Reworking a nanobody against a GIY-YIG nuclease family protein

A tyrosine in a loop of the target is the landmark of this site: its broad ring can pack against a binder, and its polar backbone is within hydrogen-bonding reach. It belongs to a GIY-YIG nuclease family protein from Mycobacteroides abscessus, and the binder is a nanobody. The poses and the outcomes below all come from a structure prediction model's view of the interface; none has been tested in the laboratory.

Target sequence: MSSKGEKRLRSLINQSLRYHTLDDFPGFCYFALLPDGCIKIGYSNTEPLVKSRMKSLSRQYSAPVIPLAVIKGGFVAEAYMHQRFEEYRLPGDGERFTYSAEMAEYIASVQ
Starting nanobody: QVQLVESGGGLVQPGRSLRLSCAASGYTISNKYVAWYRQAPGKQRELVASIYSPDHIYYADSVKGRFTISRDNGKNTVYLQMNSLKPEDTAVYYCNVKPVDYWGQGTQVTVSS

This is the structural model for those sequences.
Amino acid sequence: MSSKGEKRLRSLINQSLRYHTLDDFPGFCYFALLPDGCIKIGYSNTEPLVKSRMKSLSRQYSAPVIPLAVIKGGFVAEAYMHQRFEEYRLPGDGERFTYSAEMAEYIASVQ
Amino acid sequence: QVQLVESGGGLVQPGRSLRLSCAASGYTISNKYVAWYRQAPGKQRELVASIYSPDHIYYADSVKGRFTISRDNGKNTVYLQMNSLKPEDTAVYYCNVKPVDYWGQGTQVTVSS
Repeated sequence: MSSKGEKRLRSLINQSLRYHTLDDFPGFCYFALLPDGCIKIGYSNTEPLVKSRMKSLSRQYSAPVIPLAVIKGGFVAEAYMHQRFEEYRLPGDGERFTYSAEMAEYIASVQ
Repeated sequence: QVQLVESGGGLVQPGRSLRLSCAASGYTISNKYVAWYRQAPGKQRELVASIYSPDHIYYADSVKGRFTISRDNGKNTVYLQMNSLKPEDTAVYYCNVKPVDYWGQGTQVTVSS
């Protein structure tokens, strides 16, 4: 996504959240514990698709991937959470984050 | 206030068994992700086994078939049964619970003839 496209997306999410909560948006956002101790923040449209994604990731890593938290809000929730935890983002694909104290506290609060 | 206390380590001969315990206080671990890690001198800490549910149990290749992780919800404790111990299993063993990410202080396991 271009720098202008990223700015537009961020603005649209912030504008939407002035009048809505994450629960108002369709889909689910997951915080998946990877075998190396990192967190992958992603989304799926339905709960069965979250389960399917966990199975797929577990095959990819040859080890269990554990959904420590699943919240409503789909893509909107995912985008918000990527922004919220940006300082913990790992280099590479951009969907993996370190398991910081702030992340641990948030995940524990939504369990 | 949350404490994880590992116990059950010791010095044993190769081929013998030990059972490690990770007892939690101040936090209920019965439905939580609990993992055993180990760290030998001069090496990186490695994941040995983990349990989230009866269907989500993991073992590192180096311990499969020899080690068994289990939990006792009535005692708020997770166990690591270690059979057919080898010198290569010598390490400090730690338990970790998520999402709160608490660690125990560790228990030493030494396997030597």

Both chains are numbered sequentially from their first residue, so the nanobody numbers follow no antibody scheme. The landmark is target Y99. In the starting pose, K98, P99 and D101 of the binder's CDR3 packed on it, and the backbone of P99 hydrogen-bonded to it. P99 also reached I107 and A108 on a target helix. Y33 of CDR1 and Y52 and H56 of CDR2 lay on the strand residue I66, with Y33 also touching L33, while Y58 of CDR2 covered A63 and P64. Each mutant below was compared with the reference, meaning the best design up to that point.

1. The first mutant combined Y58->N/P99->A, one swap in CDR2 and one in CDR3. It was a far poorer predicted binder, and the starting design stayed the reference. Y58 had packed on target A63 and P64, and P99 on I107 and A108. Neither replacement was placed with confidence. Both swaps removed nonpolar surface, which may have hurt, but the pair cannot be separated.

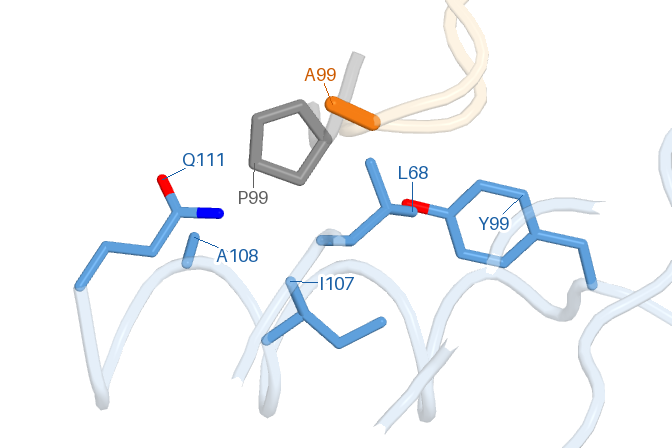
Close-up of P99->A, with the old side chain in gray, the new one in orange and target residues L68, Y99, I107, A108 and Q111 in blue. Here and below, any dashes link polar atoms that lie close in one sampled model; the text counts only contacts that most of the models share.

2. Next came Y52->F/S53->G, neighbors in CDR2. This mutant was a poorer predicted binder, so the reference did not change. Y52 had packed on target I66, whereas S53 had no steady contact. The model could not settle on a pose for either new residue, so the contacts leave the result unexplained.

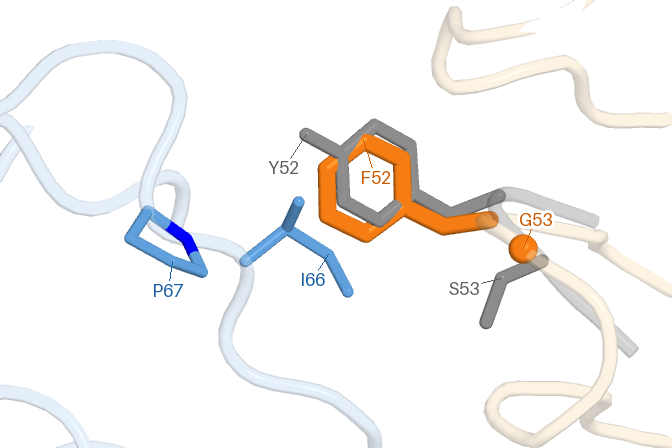
Close-up of Y52->F/S53->G beside target residues I66 and P67.

3. H56->Y in CDR2 was paired with V100->Y in CDR3. The result was a far better predicted binder, and it became the reference. H56 had touched only I66; Y56 packed on M54, I66 and P67. V100 had made little more than glancing contact with A104 and A108, while Y100 packed on E105 and A108 and hydrogen-bonded to E105. Y52 also gained a hydrogen bond to the backbone of L68, though Y58 let go of A63 and D101 of Y99. Larger aromatic side chains probably covered more of the surface, but the credit belongs to the pair.

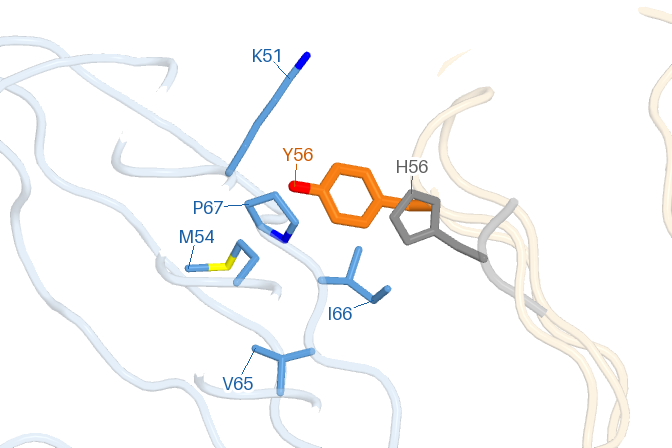
Close-up of H56->Y with target residues K51, M54, V65, I66 and P67.

4. With Y100->K alone, the mutant was a far poorer predicted binder, and the reference held. Y100 had packed on target E105 and A108 and hydrogen-bonded to E105. K100 kept only the packing on A108. A lysine might have been expected to pair with the acidic E105, but no such contact appeared, and losing tyrosine's hydrogen bond is a likely part of the cost. Y52 also lost its contacts with L68.

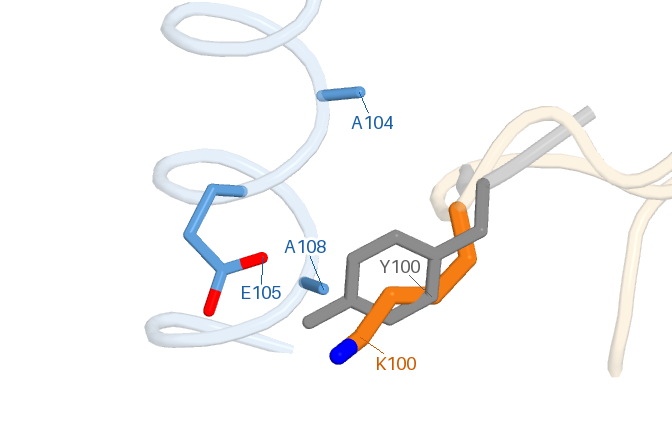
Close-up of Y100->K with target residues A104, E105 and A108.

5. A single swap in CDR2, Y52->L, gave a better predicted binder and a new reference. Y52 had packed on I66 and L68 and hydrogen-bonded to the backbone of P67 and L68. L52 gave up those hydrogen bonds and packed on I66 and P67. Elsewhere, binder K32 now reached Q111, while Y56 lost I66. The compact, greasy leucine may simply suit this nonpolar patch better than a bulky ring.

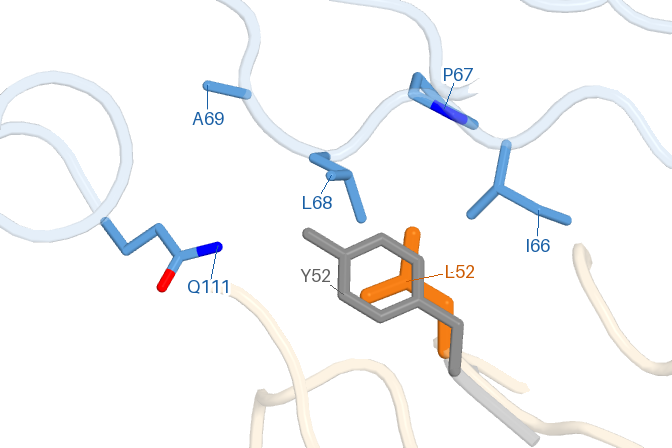
Close-up of Y52->L with target residues I66, P67, L68, A69 and Q111.

6. Y33->R/Y58->P changed CDR1 and CDR2 together. It was a far poorer predicted binder and was not carried forward. Y33 had packed on L33, I66 and L68, and Y58 on P64; neither replacement had a dependable position. Placing a charged arginine against such a greasy patch is a plausible problem, but the share due to Y58->P is unknown.

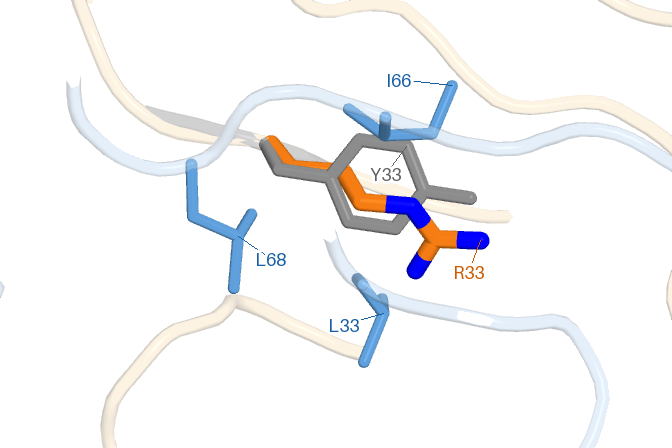
Close-up of Y33->R, with the variant laid onto the earlier design's pose, beside target residues L33, I66 and L68.

7. The swaps D55->S/P99->I, in CDR2 and CDR3, made a far poorer predicted binder, leaving the reference in place. Binder D55 had formed a salt bridge with target K51, and P99 had packed on I107, A108 and Q111 while its backbone hydrogen-bonded to Y99. Confidence in the pose was lost at both positions. Serine cannot supply aspartate's charge, which may matter, but this mutant does not show which swap did the damage.

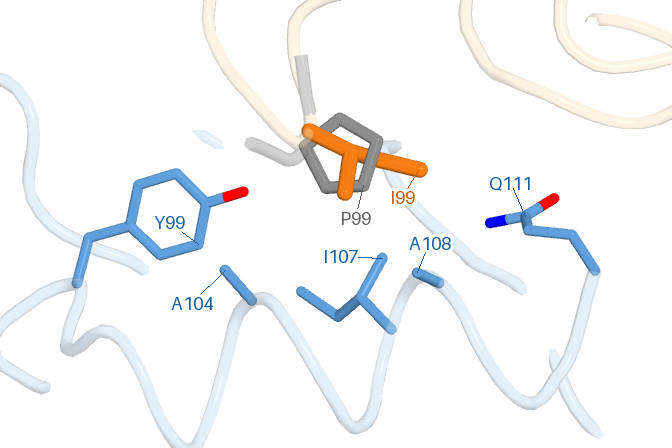
Close-up of P99->I with target residues Y99, A104, I107, A108 and Q111.

8. K98->W was made alone in CDR3. The mutant was a far poorer predicted binder, so the reference stood. K98 had packed on target L33, L68 and Y99, a surface that looks hospitable to an aromatic ring. W98, however, was not placed reliably, and the contacts do not say why.

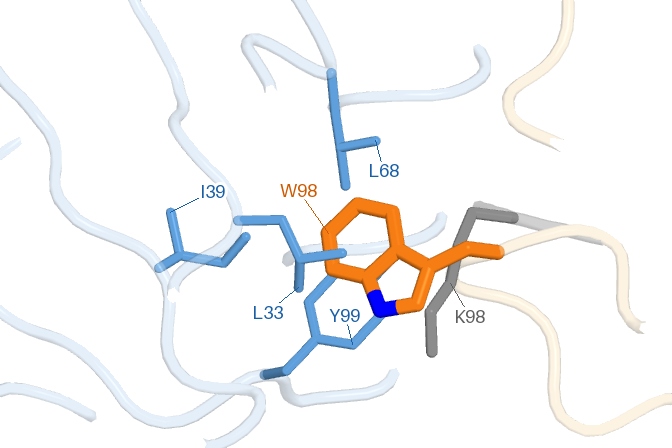
Close-up of K98->W, with the variant laid onto the earlier design's pose, beside target residues L33, I39, L68 and Y99.

9. D55->N replaced an acid with its neutral near-twin, and the mutant was a far poorer predicted binder. The reference was kept. D55 had packed on K51 and formed a salt bridge with it; N55 had only a fleeting contact there. Since the two side chains are nearly the same size, the missing negative charge is the likeliest reason.

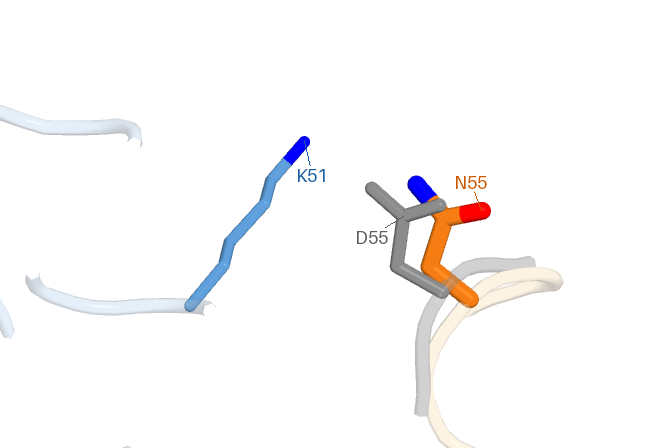
Close-up of D55->N beside target residue K51.

10. In P99->S, CDR3 lost its proline. That made a far poorer predicted binder, and the reference was unchanged. P99 had lain against I107, A108 and Q111, with its backbone hydrogen-bonded to Y99, while S99 had no trustworthy pose. Serine is smaller, more polar and less rigid than proline, any of which could have weakened this part of the interface.

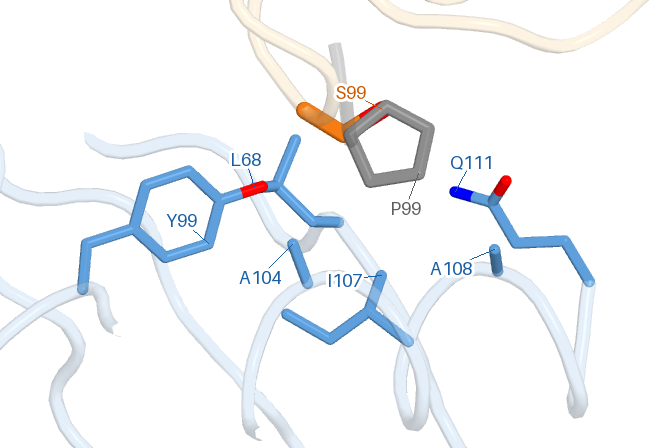
Close-up of P99->S, with the variant laid onto the earlier design's pose, beside target residues L68, Y99, A104, I107, A108 and Q111.

11. T28->D/L52->Y put an acid in CDR1 and returned tyrosine to CDR2. This was a poorer predicted binder than the reference, which survived. Residue 28 had no steady target contact before or after. Y52 regained L68, including a hydrogen bond to its backbone, but K32 lost Q111 and D55 no longer packed on K51. The outcome agrees with the earlier preference for leucine, although T28->D may have contributed.

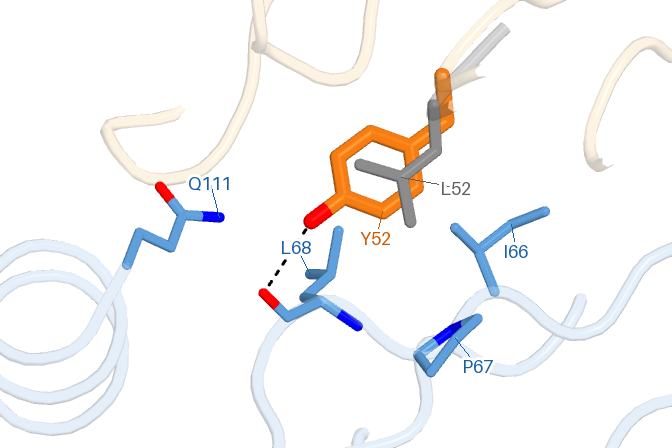
Close-up of L52->Y with target residues I66, P67, L68 and Q111.

12. Y33->E/L52->M yielded a far poorer predicted binder, and the reference remained. Y33 had covered L33, I66 and L68, and L52 had covered I66 and P67; the model was unsure where either new side chain belonged. A charged glutamate is a poor match for nonpolar neighbors, so it is the likelier culprit, but methionine was not tested separately.

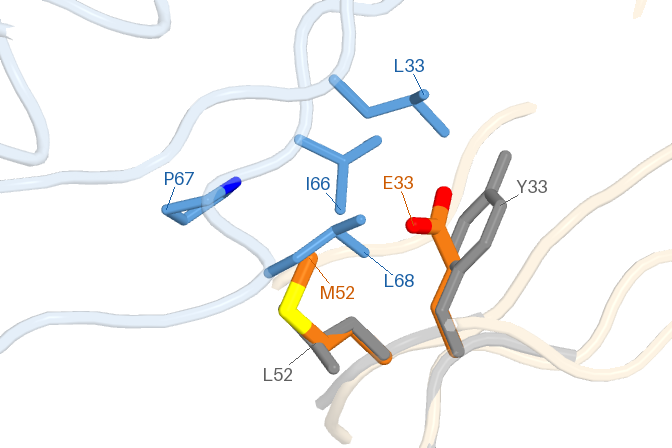
Close-up of Y33->E/L52->M, with the variant laid onto the earlier design's pose, beside target residues L33, I66, P67 and L68.

13. Two leucines entered CDR3 as K98->L/Y100->L. The mutant was a poorer predicted binder and was set aside. L98 still packed on L33 and L68 but lost target Y99. L100 packed on A104, E105 and A108 but could not keep the hydrogen bond to E105. Greasy contact alone was apparently not enough, though the swaps cannot be judged individually.

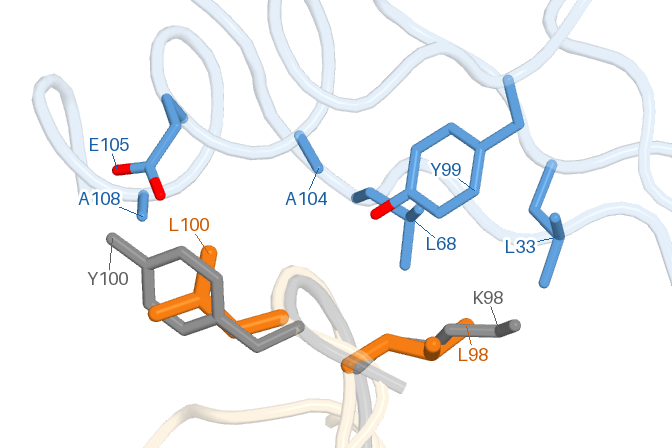
Close-up of K98->L/Y100->L with target residues L33, L68, Y99, A104, E105 and A108.

14. D55->V was a far poorer predicted binder, so the reference again stayed put. The salt bridge between D55 and target K51 disappeared, and V55 packed on target E47 instead. A nonpolar side chain has no charge to offer K51, which probably explains much of the loss.

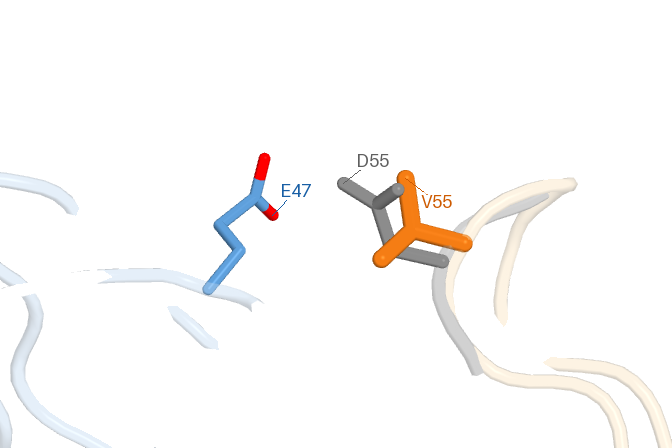
Close-up of D55->V, with the old binder laid onto the new pose, beside target residue E47.

15. S53->N in CDR2 was joined to K98->W in CDR3. Together they made a better predicted binder, which became the reference. Residue 53 had no steady target contact either way. W98 packed on L33, L68 and Y99, just as K98 had, and Y100 added packing on A104. Tryptophan's broad ring may suit those neighbors, but K98->W had failed alone on the same background, and the contacts do not show how S53->N could have changed that.

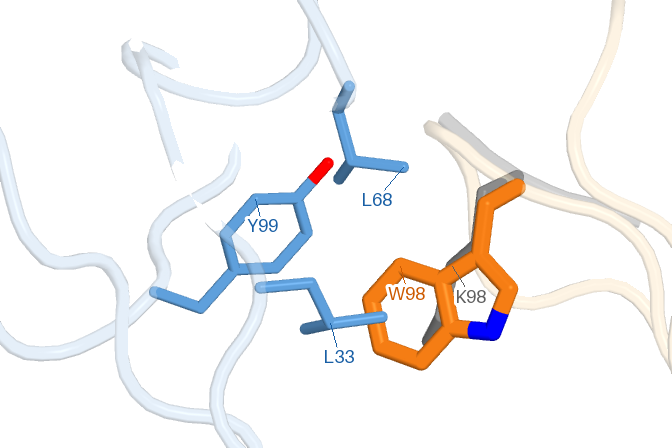
Close-up of K98->W with target residues L33, L68 and Y99.

16. L52->I/Y100->K was a far poorer predicted binder, and the reference was retained. L52 had packed on I66 and P67; Y100 had packed on A104, E105 and A108 and hydrogen-bonded to E105. Neither new side chain was confidently positioned. Y100->K had already done badly alone, so it probably weighed here too, while L52->I remains unresolved.

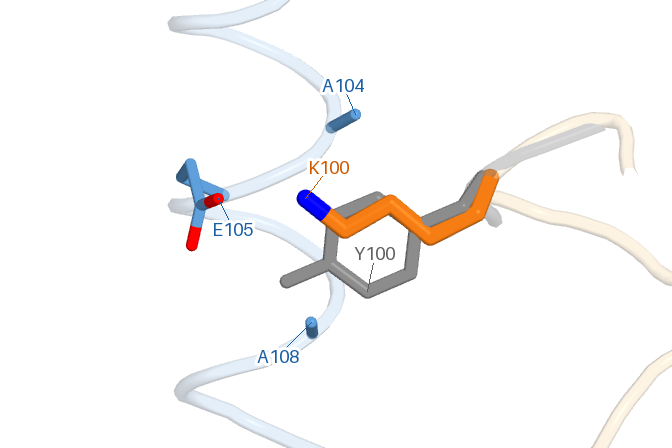
Close-up of Y100->K, with the variant laid onto the earlier design's pose, beside target residues A104, E105 and A108.

17. D55->E/Y56->I changed two neighboring contacts in CDR2. The mutant was a far poorer predicted binder and did not replace the reference. D55 had held K51 by a salt bridge, and Y56 had packed on M54, I66 and P67; the model had no firm pose for either replacement. Glutamate keeps the charge but is longer, and isoleucine lacks the aromatic ring. Either change could be to blame.

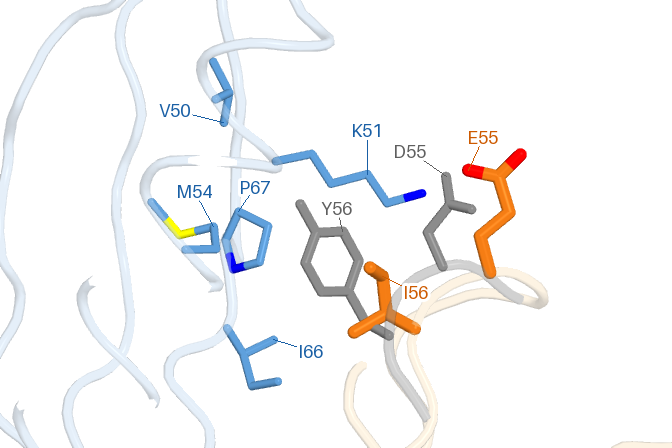
Close-up of D55->E/Y56->I, with the variant laid onto the earlier design's pose, beside target residues V50, K51, M54, I66 and P67.

The best design overall was therefore the mutant from paragraph 15, carrying Y52->L/S53->N/H56->Y/K98->W/V100->Y relative to the start. It was a far better predicted binder than the starting nanobody, with a confidently predicted interface.

Final nanobody: QVQLVESGGGLVQPGRSLRLSCAASGYTISNKYVAWYRQAPGKQRELVASILNPDYIYYADSVKGRFTISRDNGKNTVYLQMNSLKPEDTAVYYCNVWPYDYWGQGTQVTVSS

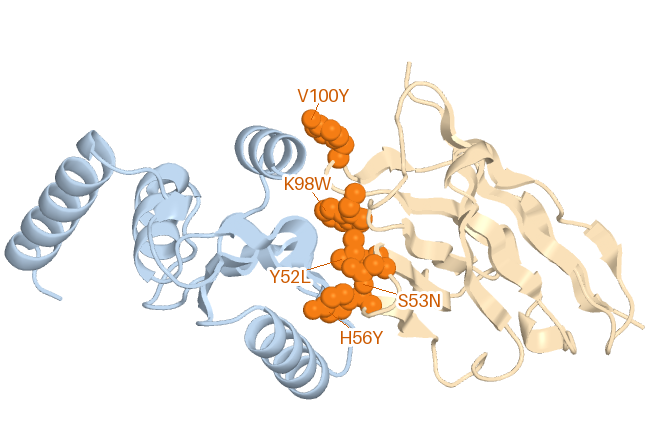
The whole final complex, with the target in pale blue, the binder in pale orange and the side chains that differ from the start as orange spheres.

What this target wants from a binder, as the predictions have it, is a greasy, largely aromatic surface with a few well-placed polar contacts. At position 55, they favor aspartate facing target K51: neutral asparagine and valine each fared far worse alone, and glutamate failed only in company with another swap. At 99, they favor proline against I107, A108 and Q111, beside the landmark Y99; serine alone was far worse. At 100, tyrosine is favored for packing near E105 and hydrogen-bonding to it, and lysine is best avoided.

Position 52 seems to prefer leucine over tyrosine against I66 and P67, while isoleucine and methionine were never tried alone. Tyrosine looks right at 33, over L33, I66 and L68, where arginine and glutamate both appeared in far poorer mutants, though always with a second swap. Tyrosine at 56 came in with a large predicted gain shared with position 100, and keeping tyrosine at 58 near P64 is sensible but less certain. Tryptophan at 98, facing L33, L68 and Y99, is favored only alongside asparagine at 53, so those two are best carried together.